The starting design was a 120-residue nanobody (VHH) directed at a Fels-1 prophage protein-like target from Betaproteobacteria.

Target: MSKTLLITMLLTSTSLFASGLDYKPGAICDKKAGFCADMQGVSVALTKEYLGAKAEQKLMDRINKVGAADFDPTWFTMSGGLTCKTKEKTCWSSRYGDKVDAKATKTLFGS

Starting design: QVQLQESGGGLVQPGGSLRLSCAASGSISGIHGMGWYRQAPGKQREQVATIAQLGTTDYADSVKGRFTISRDNAKNTVYLQMNSLKPEDTAVYYCNALSKGDGDSPEESWGQGTQVTVSS

A model of the two together, with the target as the first chain:
């Protein structure tokens, strides 16, 4: 009888405060905030694709409450304060734009 | 061009509750986000809570679970519900708005502040 020893290495990364954001090729999704974005901004289509129809409907309801003339999909904030402006092709770690977030910026806009 | 008016401050006992309001007027269609900041005597102003256009909220660790920020778009008003108040919450509370300026540059607007005092 051959025993296969499966060593599951549980690497507990000691990152005390993970953002909870899901980084995909060309997109970032935030399940807590309930939307996804790409290089053009907040995306209803990607929200449906990655987060599902309920998230899509809730996102559309929120956009409608803001109003189409007032909603700016190109300037958005995700959980943890991540703030992106697609017209500037840049994301920052806070809404005040004091520190560029290199990972998010590369994800949405390339290097 | 965004004008902010706070209200709802006052004196309250420890464990009590207050609700702050901030009404925005002027060029409000350009507002991206609003928030509450506070400053105690001899201390730097600190963020308390913020809310973005799509309702994404952010809270200081010291207030999580006790304070809730919300927004009423029809009234152009943001609220801060403060529960389980502690003496260390004593401060002047300021409303803040981030909006688009000329050339899409961010502009900050500040209210005059409202005093919150938590004391037995």
């Amino acid at each position: 009888m051959s025993k296969t020893l499966l060593i599951t290495m549980l690497l507990t990364s000691t990152s005390l405060f993970a953002s909870g954001l899901d980084y995909k090729p060309g997109a970032i999704c935030d399940k807590k905030a309930g939307f996804c974005a790409d290089m053009q901004g907040v995306s209803v289509a990607l929200t449906k694709e990655y987060l599902g129809a309920k998230a899509e409907q809730k996102l559309m309801d929120r956009i409608n409450k803001v109003g189409a003339a007032d909603f700016d999909p190109t300037w958005f904030t995700m959980s943890g304060g991540l703030t992106c402006k697609t017209k500037e092709k840049t994301c920052w770690s806070s809404r005040y734009g004091d520190k560029v977030d290199a990972k998010a910026t590369k994800t949405l806009f390339g290097s | 061009q965004v004008q902010l008016q706070e209200s709802g401050g006052g004196l309250v006992q420890p464990g009590g509750s207050l609700r702050l309001s901030c009404a925005a007027s002027g060029s409000i269609s350009g507002i991206h986000g609003m928030g509450w900041y506070r400053q105690a005597p001899g201390k730097q102003r600190e963020q308390v809570a913020t809310i973005a256009q799509l309702g994404t909220t952010d809270y200081a660790d010291s207030v999580k679970g006790r304070f809730t920020i919300s927004r009423d778009n029809a009234k152009n008003t943001v609220y801060l519900q403060m529960n389980s108040l502690k003496p260390e919450d004593t401060a002047v509370y300021y409303c803040n708005a981030l909006s688009k300026g000329d050339g899409d540059s961010p502009e900050e607007s500040w209210g005059q502040g409202t005093q919150v005092t938590v004391s037995s």

Numbering is sequential along each chain, not an antibody scheme. All structures and binding outcomes here are computed predictions, with no experiment behind them.

In CDR2, L54 sat among the target's F35, V42, L59 and F71, with Q53 by target residues 70 to 72 and T56 on target T77 and M78. The binder's H32 and K100 lay against target W75, while K100 and D104 formed salt bridges with target D72 and K87, respectively. Binder residues including Y37, T50 and L98 met target R95 and Y96.

Each variant was compared with the reference, the best design so far, initially the starting design.

## Position 99

With S to F at position 99, predicted affinity stayed about level with the reference. Both side chains only grazed target W75, so the ring found little to do in this part of CDR3. The mutation was not kept.

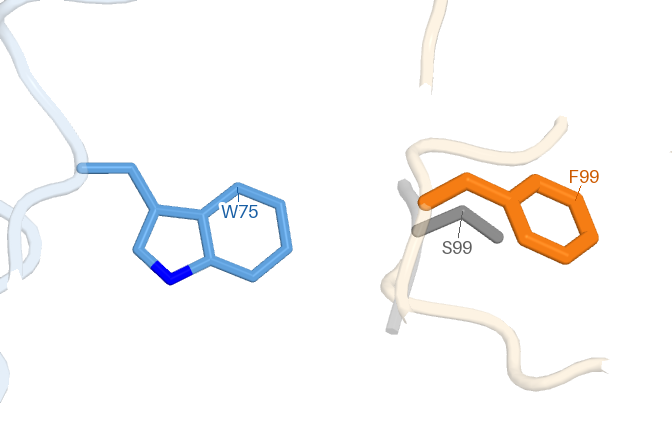
S to F at position 99 beside target W75, with the old side chain gray, the new one orange and target residues blue. These views use one predicted model apiece and draw its polar contacts as dashes; the text counts only contacts that most of the models share.

## Position 35

The variant with G to L at position 35 was predicted to perform worse than the reference and was dropped. Leucine, like glycine, scarcely reached target R95, and the contacts did not explain the decline.

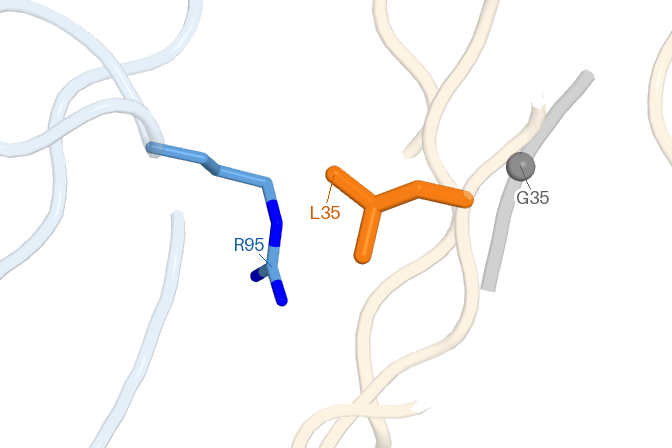
G to L at position 35, with target R95.

## Position 104

D to E at position 104 was predicted to be roughly neutral and was not adopted. The longer acid kept the salt bridge to target K87, while a backbone hydrogen bond to target K85 disappeared, apparently at little cost.

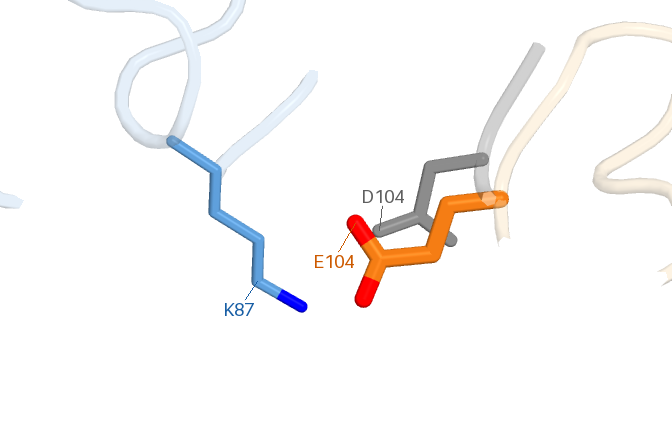
D to E at position 104, with target K87.

## Position 54, methionine

With L to M at position 54, predicted affinity fell. Methionine kept the backbone hydrogen bond to target R62 and the contact with F71, but lost F35, V42 and L59. An unbranched chain probably filled this hydrophobic pocket less well. Leucine stayed.

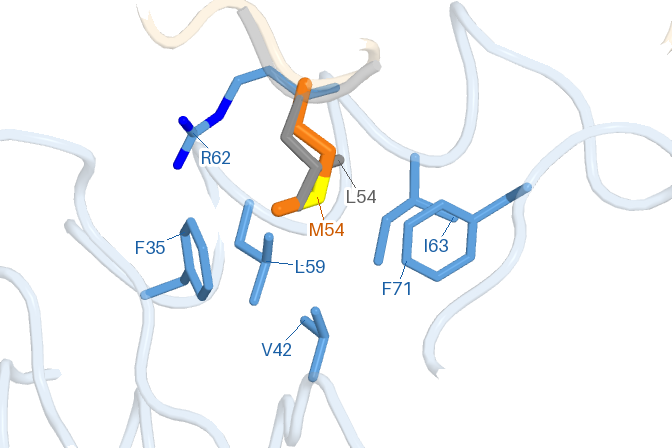
L to M at position 54, with target F35, V42, L59 and F71.

## Position 54, glutamate

The variant with L to E at position 54 did worse than the reference in the prediction. Glutamate reached target F76 and T77, hydrogen bonding to the latter's backbone, but left V42 and L59. Placing a charge among nonpolar side chains was probably costly, and it was discarded.

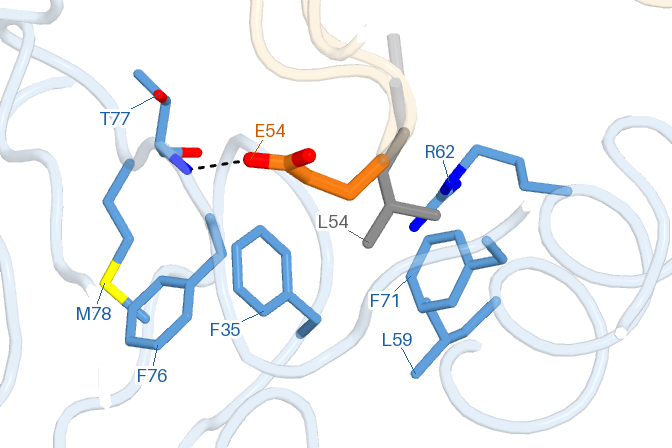
L to E at position 54, with target F35, F71, F76 and T77.

## Position 54, phenylalanine

L to F at position 54 was predicted to be strongly detrimental and was rejected. No reliable binding arrangement emerged, so new contacts could not be read. The ring may have been too bulky for leucine's pocket.

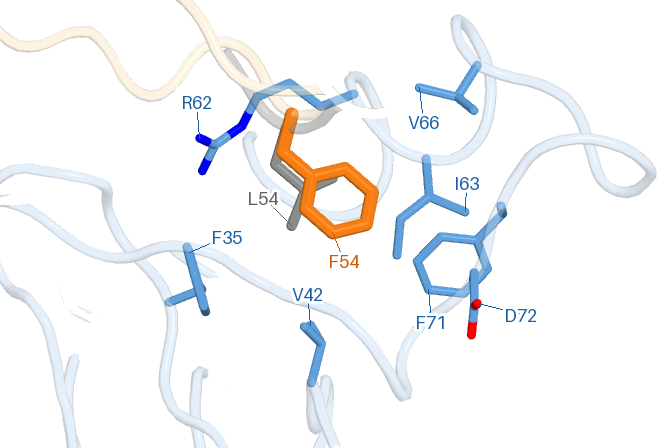
L to F at position 54, with target F35, V42, R62 and F71.

## Positions 99 and 106

With S to H at position 99 and P to T at position 106, predicted affinity improved. H99 still only skimmed target W75. Where proline had hardly met target K85, threonine hydrogen bonded to it and also rested on W75. That suggested a role for T106, though neither mutation was tested alone. The pair became the reference.

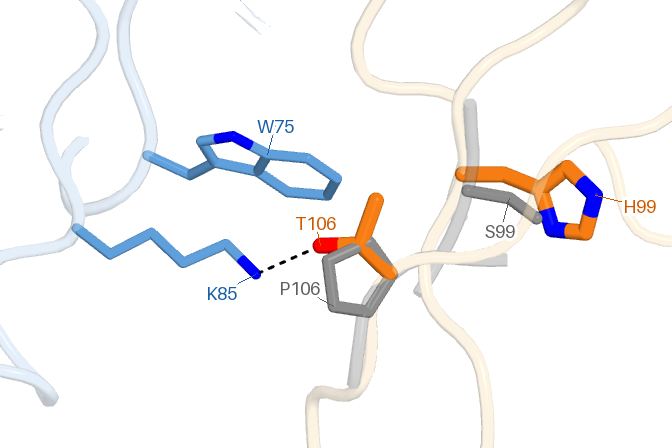
S to H at position 99 and P to T at position 106, with target W75 and K85.

## Positions 33 and 100

The variant with G to W at position 33 and K to Y at position 100 was predicted to bind less well. W33 gained contacts with target T77 and R95, but Y100 replaced the salt bridge to target D72 with a hydrogen bond, and binder Q53 lost its hold on F71 and D72. Either mutation could have been responsible, and neither was kept.

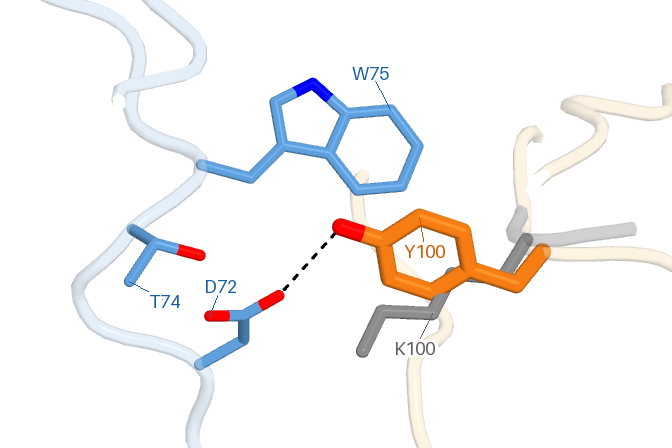
K to Y at position 100, with target D72 and W75.

## Position 56, valine

T to V at position 56 was predicted to benefit binding. Valine gave up threonine's contacts with target T77, including a hydrogen bond to its backbone, and stayed on M78. A similarly shaped but nonpolar side chain apparently suited the methionine better. This became the reference.

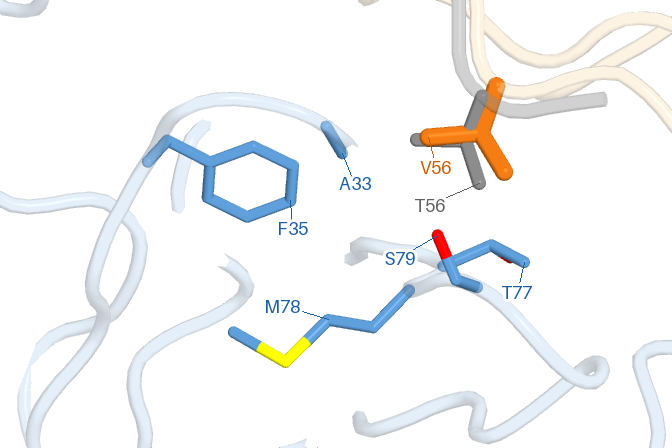
T to V at position 56, with target T77 and M78.

## Position 53

With Q to F at position 53, predicted affinity diminished. The ring lay against target V66, D70 and F71 but could not make glutamine's hydrogen bonds to the backbone of D70 and D72. This loop seemed to favor a polar partner, and glutamine was retained.

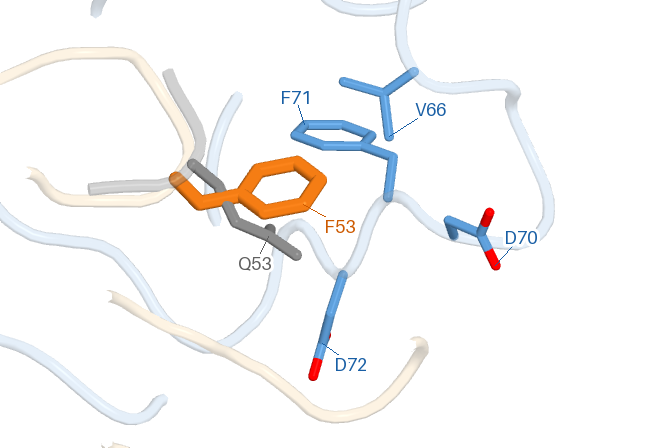
Q to F at position 53, with target V66, D70, F71 and D72.

## Position 50, tryptophan

The variant with T to W at position 50 was predicted to outperform the reference and replaced it. Threonine had touched only target R95, whereas tryptophan covered T77 too. R95 also gained hydrogen bonds from binder Y37 and Q47 and a salt bridge with binder D58. Aromatic rings pair well with arginine, and this one may have held it in place for those partners.

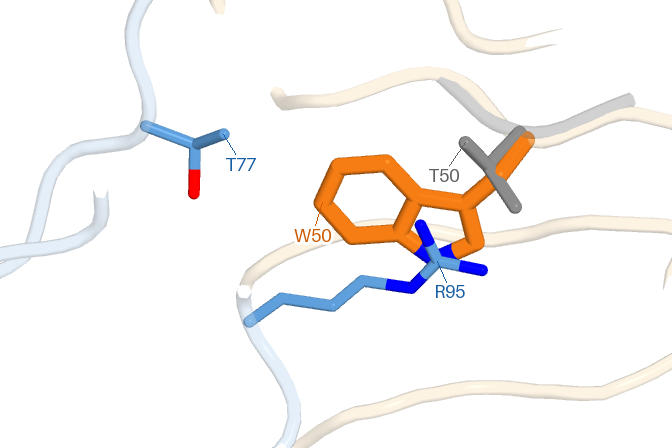
T to W at position 50, with target T77 and R95.

## Positions 30 and 32

G to Q at position 30 with H to Q at position 32 was predicted to be detrimental. Q30 reached target D70 and D72. Q32 kept histidine's hydrogen bond to target T77 and its packing on W75, but lost F76 and the bond to the W75 backbone. Those losses may have mattered, though the mutations were not separated. Both were dropped.

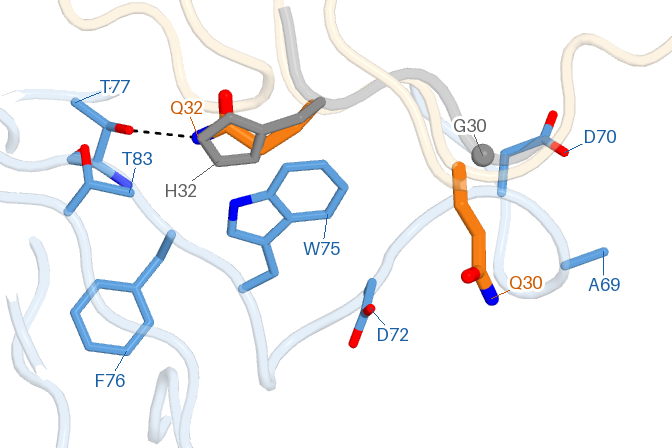
G to Q at position 30 and H to Q at position 32, with target D70, D72, W75, F76 and T77.

## Positions 50 and 100

With W to T at position 50 and K to R at position 100, predicted affinity fell sharply. Arginine kept lysine's salt bridge to target D72 and remained near the like-charged K87. Threonine lost target T77, and binder Y37, Q47 and D58 released R95. Undoing the tryptophan probably contributed, while arginine's share was unknown. The reference stood.

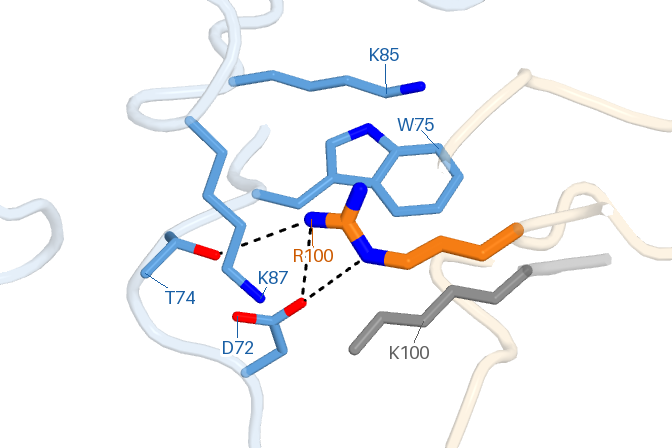
K to R at position 100, with target D72, W75 and K87.

## Positions 29 and 54

The variant with S to T at position 29 and L to F at position 54 fared far worse in the prediction and was discarded. T29 loosened serine's contact with target D70. F54 met target V42, I63 and F71 but lost F35, L59 and the backbone bond to R62. Its earlier result alone made phenylalanine the likelier cause.

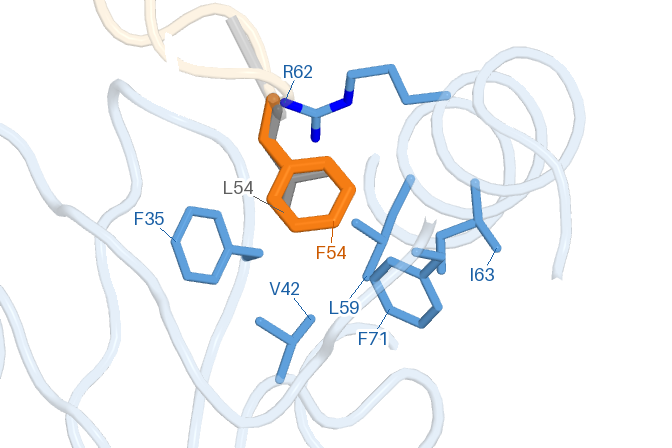
L to F at position 54, with target F35, V42, L59, I63 and F71.

## Position 50, methionine

W to M at position 50 was predicted to harm binding greatly. Methionine still lay on target R95 but missed T77, and binder Y37 lost its bond to R95. A flexible hydrophobic chain seemed a poor substitute for the broad ring, so tryptophan stayed.

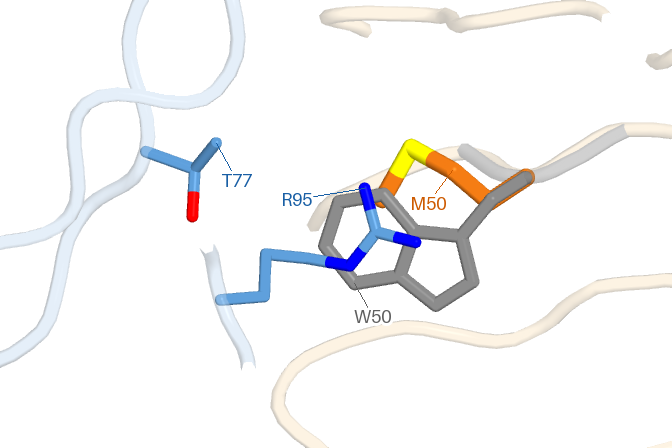
W to M at position 50, with target T77 and R95.

## Positions 54 and 58

With L to V at position 54 and D to Y at position 58, predicted affinity dropped steeply. The shorter valine retained only target F71, and tyrosine gave up the salt bridge to target R95 without finding a lasting contact. Either loss could have mattered, and the pair was rejected.

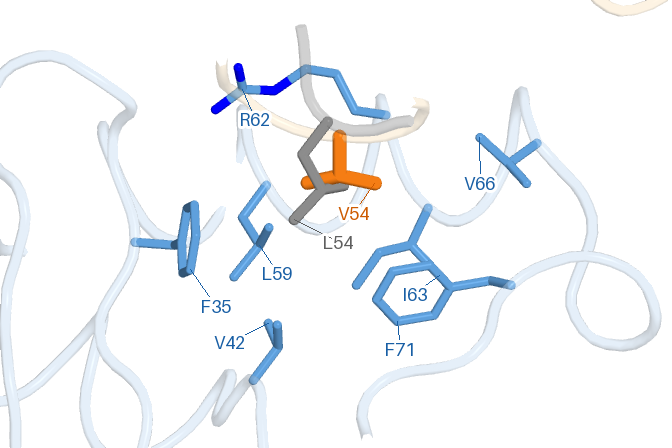
L to V at position 54, with target F35, V42, L59 and F71.

## Position 56, serine

The variant with V to S at position 56 was predicted to perform far worse and was not kept. Serine touched target M78 and restored the hydrogen bond to the T77 backbone, but binder H32 lost its bond to W75 and Q53 left F71. As in the comparison with threonine, nonpolar bulk seemed worth more than a hydroxyl.

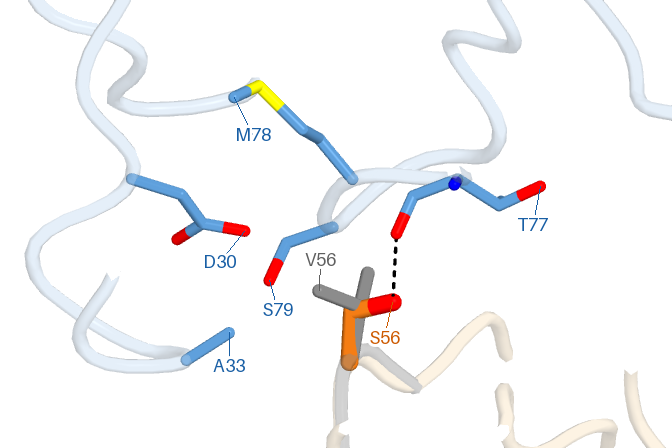
V to S at position 56, with target T77 and M78 and the old binder laid onto the new pose.

## Position 50, serine

W to S at position 50 was predicted to be highly detrimental. Serine hardly reached target R95, which lost its bonds to binder Y37, Q47 and D58. New contacts from binder N96 and L98 to target Y96 evidently did not compensate. The reference was unchanged.

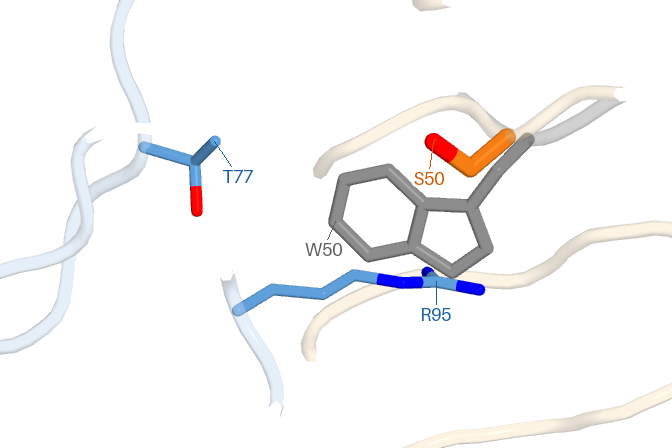
W to S at position 50, with target T77 and R95.

## The final design

The best design carried T to W at position 50, T to V at position 56, S to H at position 99 and P to T at position 106. It was predicted to bind far better than the start, with a confidently modelled interface.

Final design: QVQLQESGGGLVQPGGSLRLSCAASGSISGIHGMGWYRQAPGKQREQVAWIAQLGVTDYADSVKGRFTISRDNAKNTVYLQMNSLKPEDTAVYYCNALHKGDGDSTEESWGQGTQVTVSS

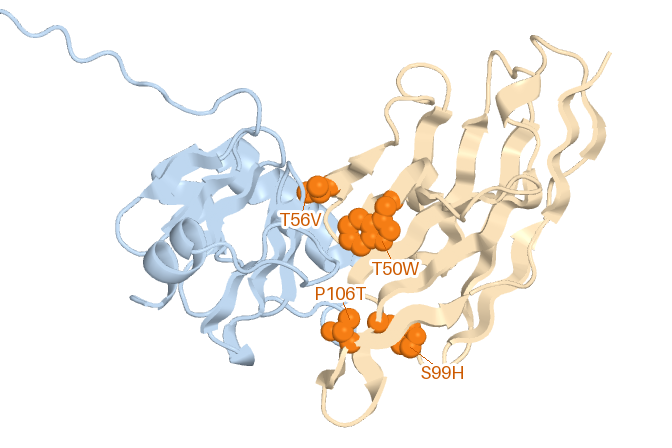
The final complex, with the target pale blue, the binder pale orange and side chains that differ from the start as orange spheres.

## What the target wants

The predictions favored three CDR2 side chains most clearly: leucine at 54 in the pocket of target F35, V42, L59 and F71; tryptophan at 50 across target T77 and R95, with binder Y37, Q47 and D58 bonding to that arginine; and nonpolar valine at 56 on target M78. Glutamine at 53 was preferred to phenylalanine beside the target's D70 loop.

Support for binder H32, K100 and T106 around target W75 came only from paired mutations. Position 104 accepted either acid opposite target K87, and position 99 appeared tolerant.

The predictions argued against changing the shape or charge of L54, shrinking W50, putting a hydroxyl at 56, or replacing binder G35 with leucine. Extra hydrogen bonds did not reliably make up for lost hydrophobic fit.